The target is a DUF4625 domain-containing protein from Flammeovirga.

Target sequence: MKYQLISFVTIVLFLVTSCTNDEVINPSMKIYDISTTASETSSMKQINYNFNVDAEVGLSFIKVDIHPAYGHEHSFHDEVWSEIIIYDEFINTNDMNSGLKVKIEDSIEVPDYVNGEYHITISAVDLNGFEIFENEEIEI

Starting minibinder sequence: QSARELRRQLLKAARQAIRRFEDSLEERAKRRASSSSSSSSSLSSLASAPLEVNIPFTEDGGVVTLSLELKGGNTTRRITLEMPPKNSN

This is the structural model for those sequences.
Amino acid sequence: MKYQLISFVTIVLFLVTSCTNDEVINPSMKIYDISTTASETSSMKQINYNFNVDAEVGLSFIKVDIHPAYGHEHSFHDEVWSEIIIYDEFINTNDMNSGLKVKIEDSIEVPDYVNGEYHITISAVDLNGFEIFENEEIEI
Amino acid sequence: QSARELRRQLLKAARQAIRRFEDSLEERAKRRASSSSSSSSSLSSLASAPLEVNIPFTEDGGVVTLSLELKGGNTTRRITLEMPPKNSN
């Protein structure tokens, strides 16, 4: 198939030009081992998440931004729920020539009227100002 | 020397984490108060434990680890900081 050959070459060329993806491009920071779950009791819902961040030069802050996946599931007067959590409790390791590994484990109370698909965006900014992020989806 | 300074900075970070957690609890409580029309104000039944803080700190094997466990309301937050050992020879 001519389309398959053309597409394959294009993809291969793109991949070849980025074959250094673990050298300088991903040098100092990553977010990994992300786990998100929802739990529910008779009157309370929670979002539980945990993840790790490795930051070679240290961290300025981590942000967890929880919001609806499609904007709103509009009905009567229910408000669109969202929440932003900031973790900025890090030491300055930039001058210490040492890495920083952070594990965040948190439980966020969700009002019982909230349901449906939600995005969880995890952002990390290091002490050199570089930012990375990861997105997760969860059903509440 | 540098381990002692690191411990000092970690404790400062823990204090900031406690402040952040307290702020989040206050914001949540404010949202609850504004949504309840006080027709059944049973705030006296909120005998919730105050903010609880647990800060285990270890410094063994050249690895410095700080775990911050913060509990308030129905929320538990844990932040674990780990500093890999320096190249000490």
């Amino acid at each position: 198939m001519k389309y398959q050959l053309i597409s394959f070459v294009t993809i291969v060329l793109f991949l070849v030009t980025s074959c250094t993806n673990d050298e300088v491009i991903n040098p100092s920071m990553k977010i990994y081992d992300i786990s998100t779950t929802a739990s529910e009791t008779s009157s309370m819902k929670q979002i539980n998440y945990n993840f790790n961040v490795d930051a070679e030069v240290g961290l300025s802050f981590i942000k967890v931004d929880i919001h609806p996946a499609y904007g709103h599931e509009h009905s009567f007067h229910d408000e669109v729920w969202s929440e932003i959590i900031i973790y900025d409790e890090f030491i300055n390791t930039n001058d210490m020539n040492s890495g920083l590994k952070v594990k965040i484990e948190d439980s966020i109370e969700v009002p019982d009227y909230v349901n449906g698909e939600y995005h969880i965006t995890i952002s990390a900014v290091d002490l050199n100002g570089f930012e990375i992020f990861e997105n997760e989806e969860i059903e509440i | 020397q540098s381990a002692r300074e690191l411990r000092r900075q970690l404790l400062k970070a823990a204090r900031q984490a406690i402040r952040r957690f307290e702020d989040s609890l206050e914001e949540r409580a404010k949202r609850r108060a504004s949504s309840s029309s006080s027709s059944s104000s049973s705030l006296s039944s909120l005998a919730s434990a105050p903010l609880e803080v647990n800060i285990p700190f270890t410094e063994d094997g050249g690895v410095v680890t700080l775990s911050l466990e913060l509990k308030g309301g129905n929320t538990t937050r844990r932040i674990t900081l780990e500093m890999p050992p320096k190249n000490s020879n």

All structures and binding outcomes here come from computation, and none has been measured.

What does R77N do in the binder's fourth strand?

Prediction: It is predicted to destabilize the complex severely. R77 lies against target Y87 and D106 and forms a salt bridge with D106, whereas the asparagine variant cannot be placed reliably on the target. The short, neutral side chain probably lacks both the reach and the charge for this site. The starting sequence remains the working design.

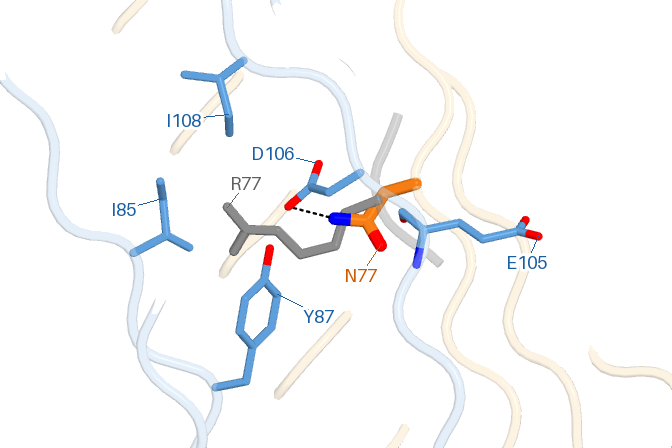
R77N is shown near target Y87, E105 and D106, with the old side chain gray, the new one orange and target residues blue. These views use one predicted model apiece and draw its polar contacts as dashes; the text goes by what most predictions agree on, which may be fewer bonds.

How does M83A, farther along that strand, affect binding?

Prediction: The change is predicted to be neutral and is not kept. Methionine only grazes target L100 and alanine only grazes target M96, so there seems little packing to lose. Elsewhere, binder Q9 meets target T93 and binder Q16 hydrogen-bonds to target N92, with no net benefit.

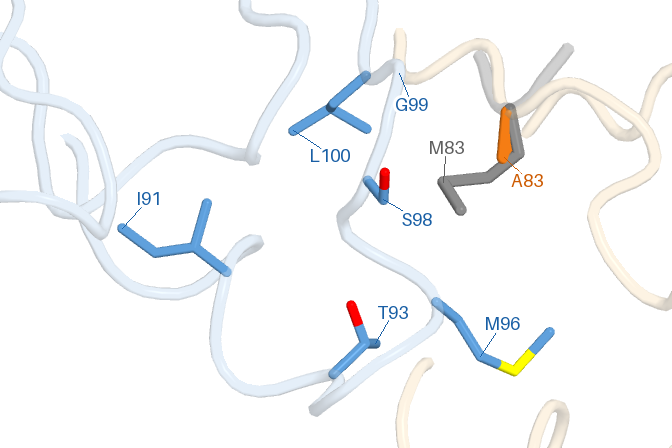
M83A is shown with target I91, M96 and L100.

What happens with Q16R+S36E in the first helix?

Prediction: The pair is predicted to boost binding and enters the working design. Q16 already rests against target E89, and arginine keeps that contact while adding a salt bridge. Position 36 has no lasting target contact with either side chain. Charge pairing is a plausible explanation, but this step cannot separate the two changes.

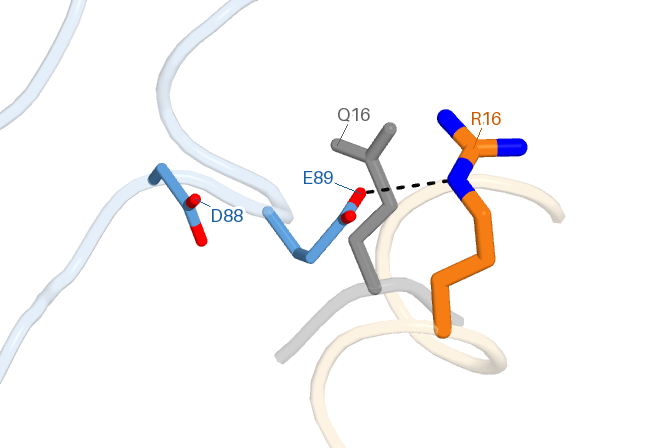
Q16R is shown beside target D88 and E89.

What is the effect of S67P in the third strand?

Prediction: Proline is predicted to be harmful, so serine stays. The faint contact of S67 with target F90 disappears, binder A14 and L66 also leave F90, and binder R20 loses its salt bridge to target E89. Proline restricts the backbone and lacks an amide hydrogen, so it may distort the strand and displace nearby residues.

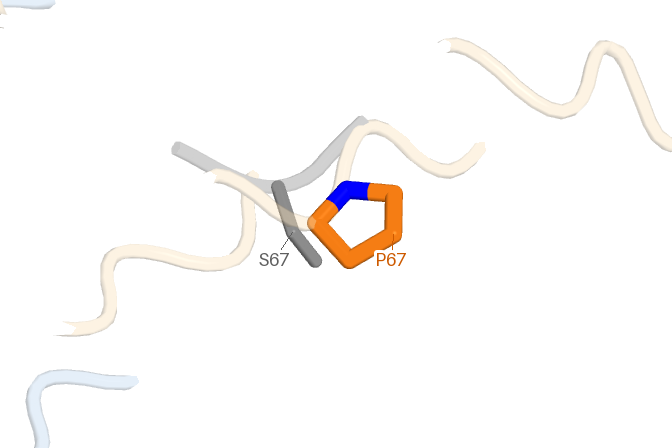
S67P is shown with no target residue close enough to draw.

How does the binder respond to R77K?

Prediction: Lysine is predicted to diminish binding, and the working design retains arginine. K77 still touches target D106, but the salt bridge and the packing on target Y87 are gone, as is the bridge from binder R31 to target E83. Positive charge alone appears insufficient. Arginine's flat guanidinium group may be what lets it engage an aromatic ring and a carboxylate together.

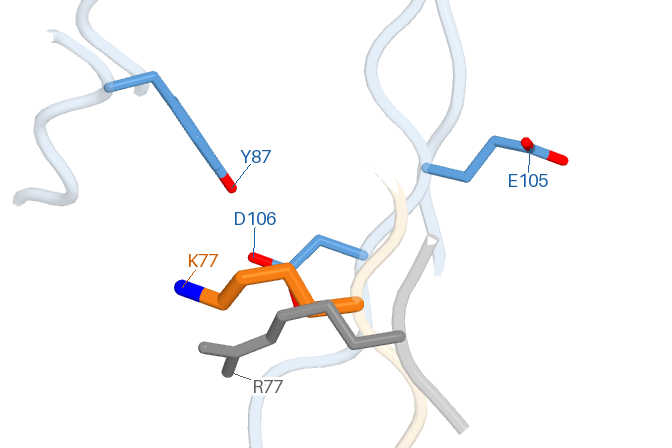
R77K is shown near target Y87 and D106, with the old binder laid onto the new pose.

And what of R28K, in the first helix?

Prediction: This swap is predicted to be harmless, but it is not adopted. R28 only brushes target E83, S107 and I108. Lysine forms a salt bridge with E83 while binder R31 loses its own, so one partner for that acid seems simply to replace another.

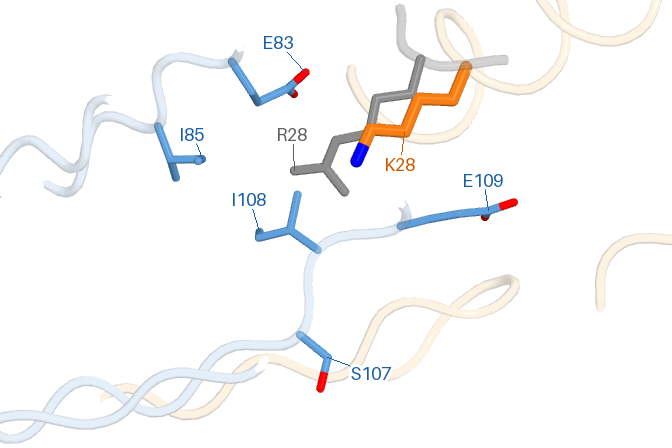
R28K is shown with target E83, S107 and I108.

What follows from Q9H+I79L, in the first helix and fourth strand?

Prediction: Together they are predicted to be deleterious, and both are dropped. Where Q9 has no lasting contact, histidine hydrogen-bonds to the backbone of target N92 and touches target T93 and M96. Leucine at 79 keeps isoleucine's contacts with target F90 and I104 but loses Y87. Binder A14 and L66 also leave F90, and the bridge from binder R20 to target E89 breaks. Poorer hydrophobic fit may outweigh the new contacts, though neither change is tested alone.

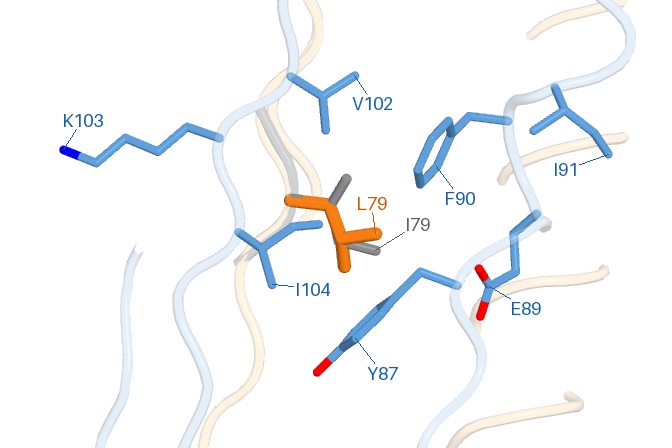
I79L is shown among target Y87, F90 and I104.

What does T75N bring to the start of the fourth strand?

Prediction: It is predicted to stabilize the complex and joins the working design. Threonine makes only glancing contact with target S107, while asparagine hydrogen-bonds to the backbone of target E109. Neighboring binder N74 gains packing on E109 and a backbone hydrogen bond to target Q46. The amide side chain probably helps fasten this end of the strand.

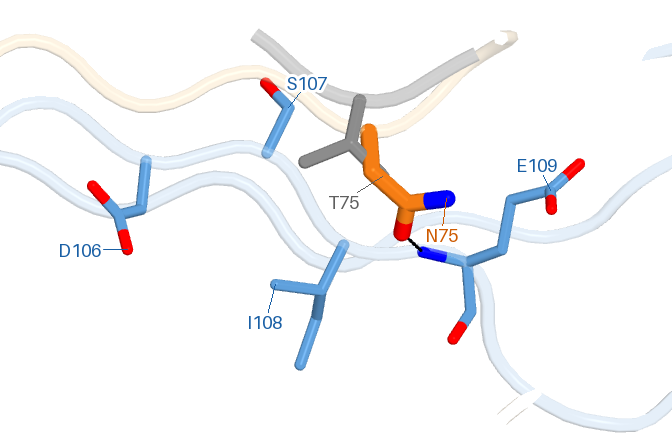
T75N is shown alongside target S107 and E109.

How does L68K+T80V, in the third and fourth strands, play out?

Prediction: The combination is predicted to diminish binding sharply and is discarded. L68 packs against target F90, but lysine has no lasting contact. Valine at 80 preserves the backbone pairing with target K103 and adds packing there. The binder shifts: its A14 and L66 leave F90 and its N74 leaves target M44, while its R20 and N75 gain contacts with target E89 and S107, respectively. A charge beside the aromatic F90 is a likely cause, although valine's share is unknown.

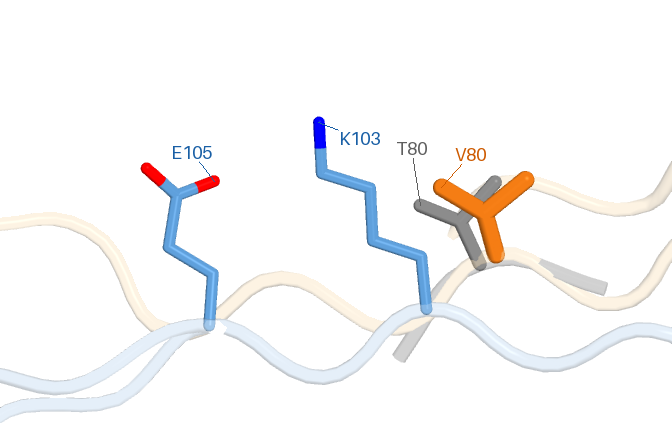
T80V is shown next to target K103 and E105.

What comes of S67F+N74H, in the third strand and the following loop?

Prediction: These changes are predicted to be very harmful, and the working design stands. Phenylalanine loses serine's faint contact with target F90. Histidine at 74 still touches target M44 and E109, but exchanges the backbone hydrogen bond to target Q46 for a hydrogen bond to E109. Binder A14 leaves F90, and binder R16 loses both its packing and its salt bridge with target E89. Either change could be unsettling the helix.

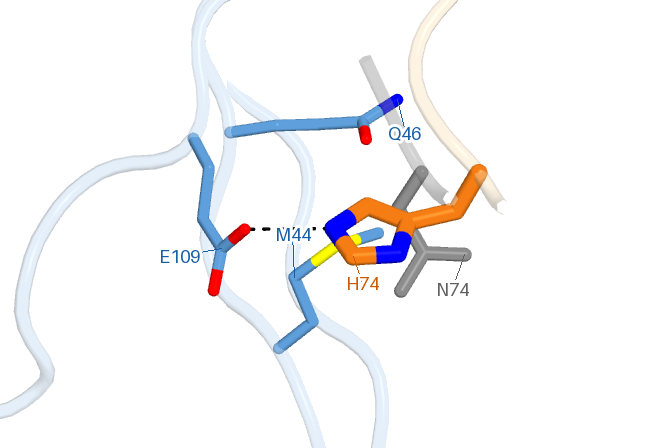
N74H is shown with target M44, Q46 and E109.

What happens to the first helix's contacts with R16Y+R32Y?

Prediction: Binding is predicted to stay about the same, and both arginines remain. Y16 still rests on target E89, without the salt bridge. Y32 gives up the bridge to target E109, instead hydrogen-bonding to target W81 and packing on P111, while binder S42 picks up a hydrogen bond to E109. The new contacts may offset the lost charge pairs.

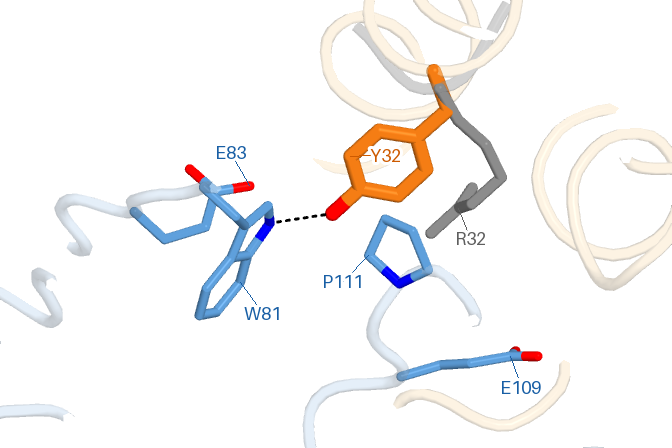
R32Y is shown near target W81, E109 and P111, with the old binder laid onto the new pose.

What difference does L10F make, early in the first helix?

Prediction: Phenylalanine is predicted to be beneficial and is carried forward. Leucine has no lasting target contact, whereas the larger ring reaches target I91. Binder Q9 also meets I91, binder A13 meets target E89, and binder R31 meets target W81. Binder A14, L66 and L68 all leave target F90, so those contacts appear dispensable when the hydrophobic packing is rearranged around I91.

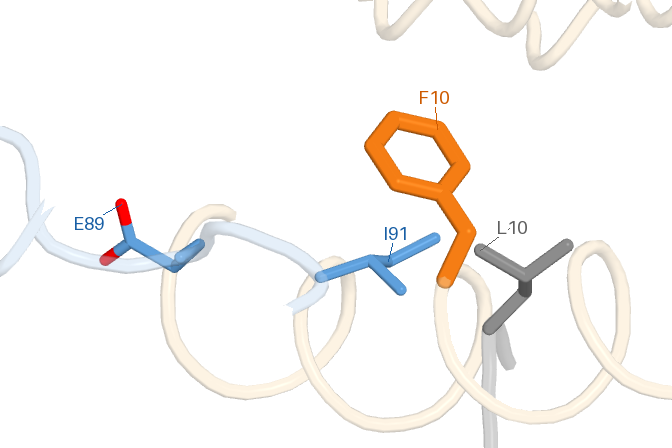
L10F is shown with target E89 and I91.

How does R77V fare in the fourth strand?

Prediction: It is predicted to be strongly deleterious, so arginine stays. In place of R77's packing on target Y87 and D106 and its salt bridge to D106, there is no dependable bound arrangement at all. Valine suits strands but is short and uncharged. With asparagine and lysine, it suggests that this site needs arginine's shape as well as its charge.

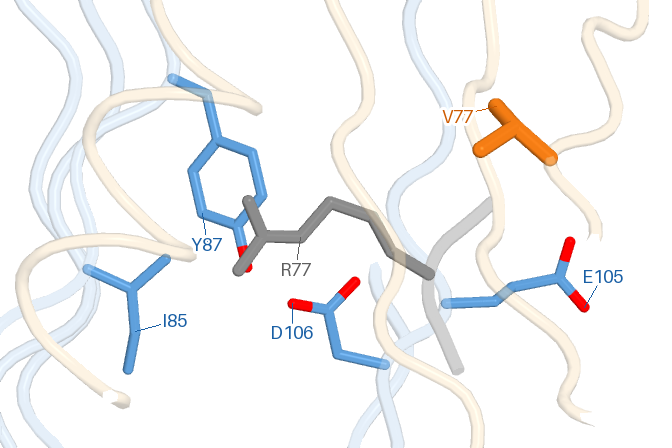
R77V is shown near target Y87 and D106, with the variant laid onto the earlier design's pose.

What does L81K do in the same strand?

Prediction: The change is predicted to destabilize the complex greatly and is left out. Leucine nestles against target F90, I91 and V102. Lysine instead hydrogen-bonds to target T93 and the I91 backbone and touches target L100. Binder Q9 and F10 lose I91 and binder A13 loses target E89, while binder F10, A14 and L68 settle on F90. The polar contacts probably cannot repay the cost of putting a charge in this hydrophobic patch.

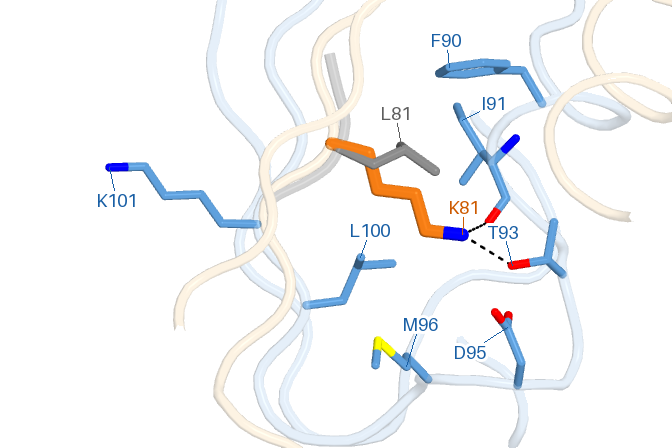
L81K is shown among target F90, I91, T93 and L100.

What about M83K, two residues along?

Prediction: Here lysine is predicted to be neutral, and the working design is unchanged. Methionine only skims target I91 and L100, while lysine hydrogen-bonds to the backbones of target D95 and S98 and touches M96. Binder L6 gains contact with M96, but binder F10 and L81 lose I91. As with alanine, the result suggests a tolerant position at the patch's edge.

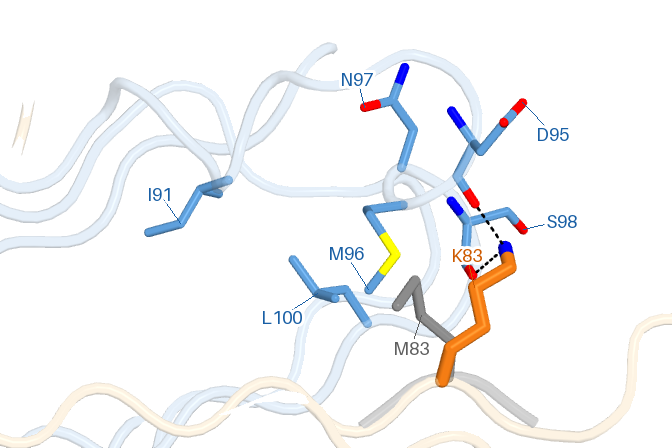
M83K is shown with target D95, M96 and S98.

How do the loop changes G73E+N87E affect the complex?

Prediction: They are predicted to be harmless, without a gain, and are not retained. Neither original residue has a lasting target contact. Binder E73 just grazes target E109, and binder E87 remains free of the target. Binder R31 loses target W81, binder N74 loses a hydrogen bond to E109, and binder N75 loses packing on E109. The contacts do not explain why these losses cost so little.

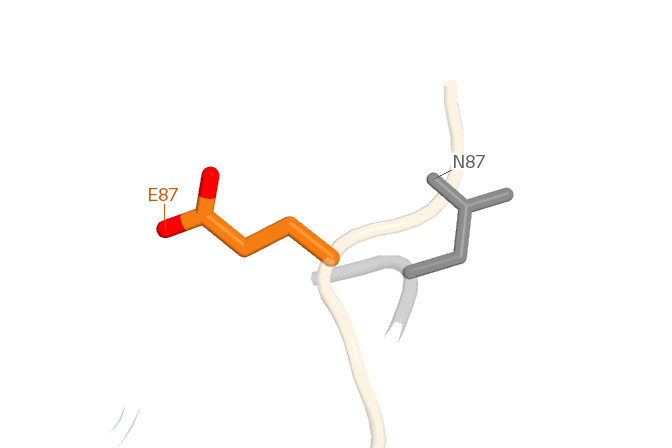
N87E is shown with no target residue close enough to draw.

The best design overall carries L10F+Q16R+S36E+T75N. It is predicted to bind far better than the start, with a confidently modelled interface.

Final sequence: QSARELRRQFLKAARRAIRRFEDSLEERAKRRASSESSSSSSLSSLASAPLEVNIPFTEDGGVVTLSLELKGGNNTRRITLEMPPKNSN

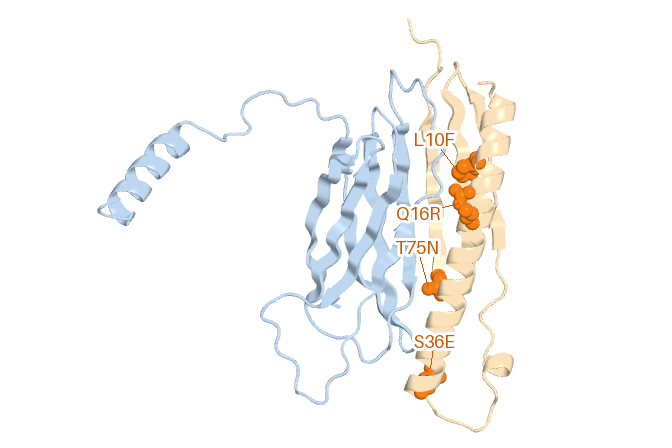
The whole final complex is shown with the target pale blue, the binder pale orange and the side chains that differ from the start as orange spheres.

What does this target want from a binder?

The predictions favor a strand that pairs with the target's backbone, with binder T76, R78, T80 and E82 facing target S107, E105, K103 and K101. On that strand, they favor arginine at 77 for target Y87 and D106, and hydrophobic side chains at 79 and 81 for target Y87, F90, I91, V102 and I104. Asparagine at binder 75 secures the strand's end at target E109, supported by binder N74.

On the binder's helix, the predictions favor phenylalanine at 10 for target I91. Binder R20, R28, R31 and R32 meet the target's acidic E83, D88, E89 and E109, though lysine at 28 is tolerated, as is tyrosine at 16 and 32 together. R16 arrives in a favorable pair but has no lasting contact in the final model, so its own value is uncertain. Binder position 83 accepts varied side chains.

The predictions argue against replacing binder R77, even with lysine, against proline at 67, and against lysine at 81. Lysine at 68, leucine at 79, phenylalanine at 67 and histidine at 74 also warrant caution, although each appears only in a pair of changes.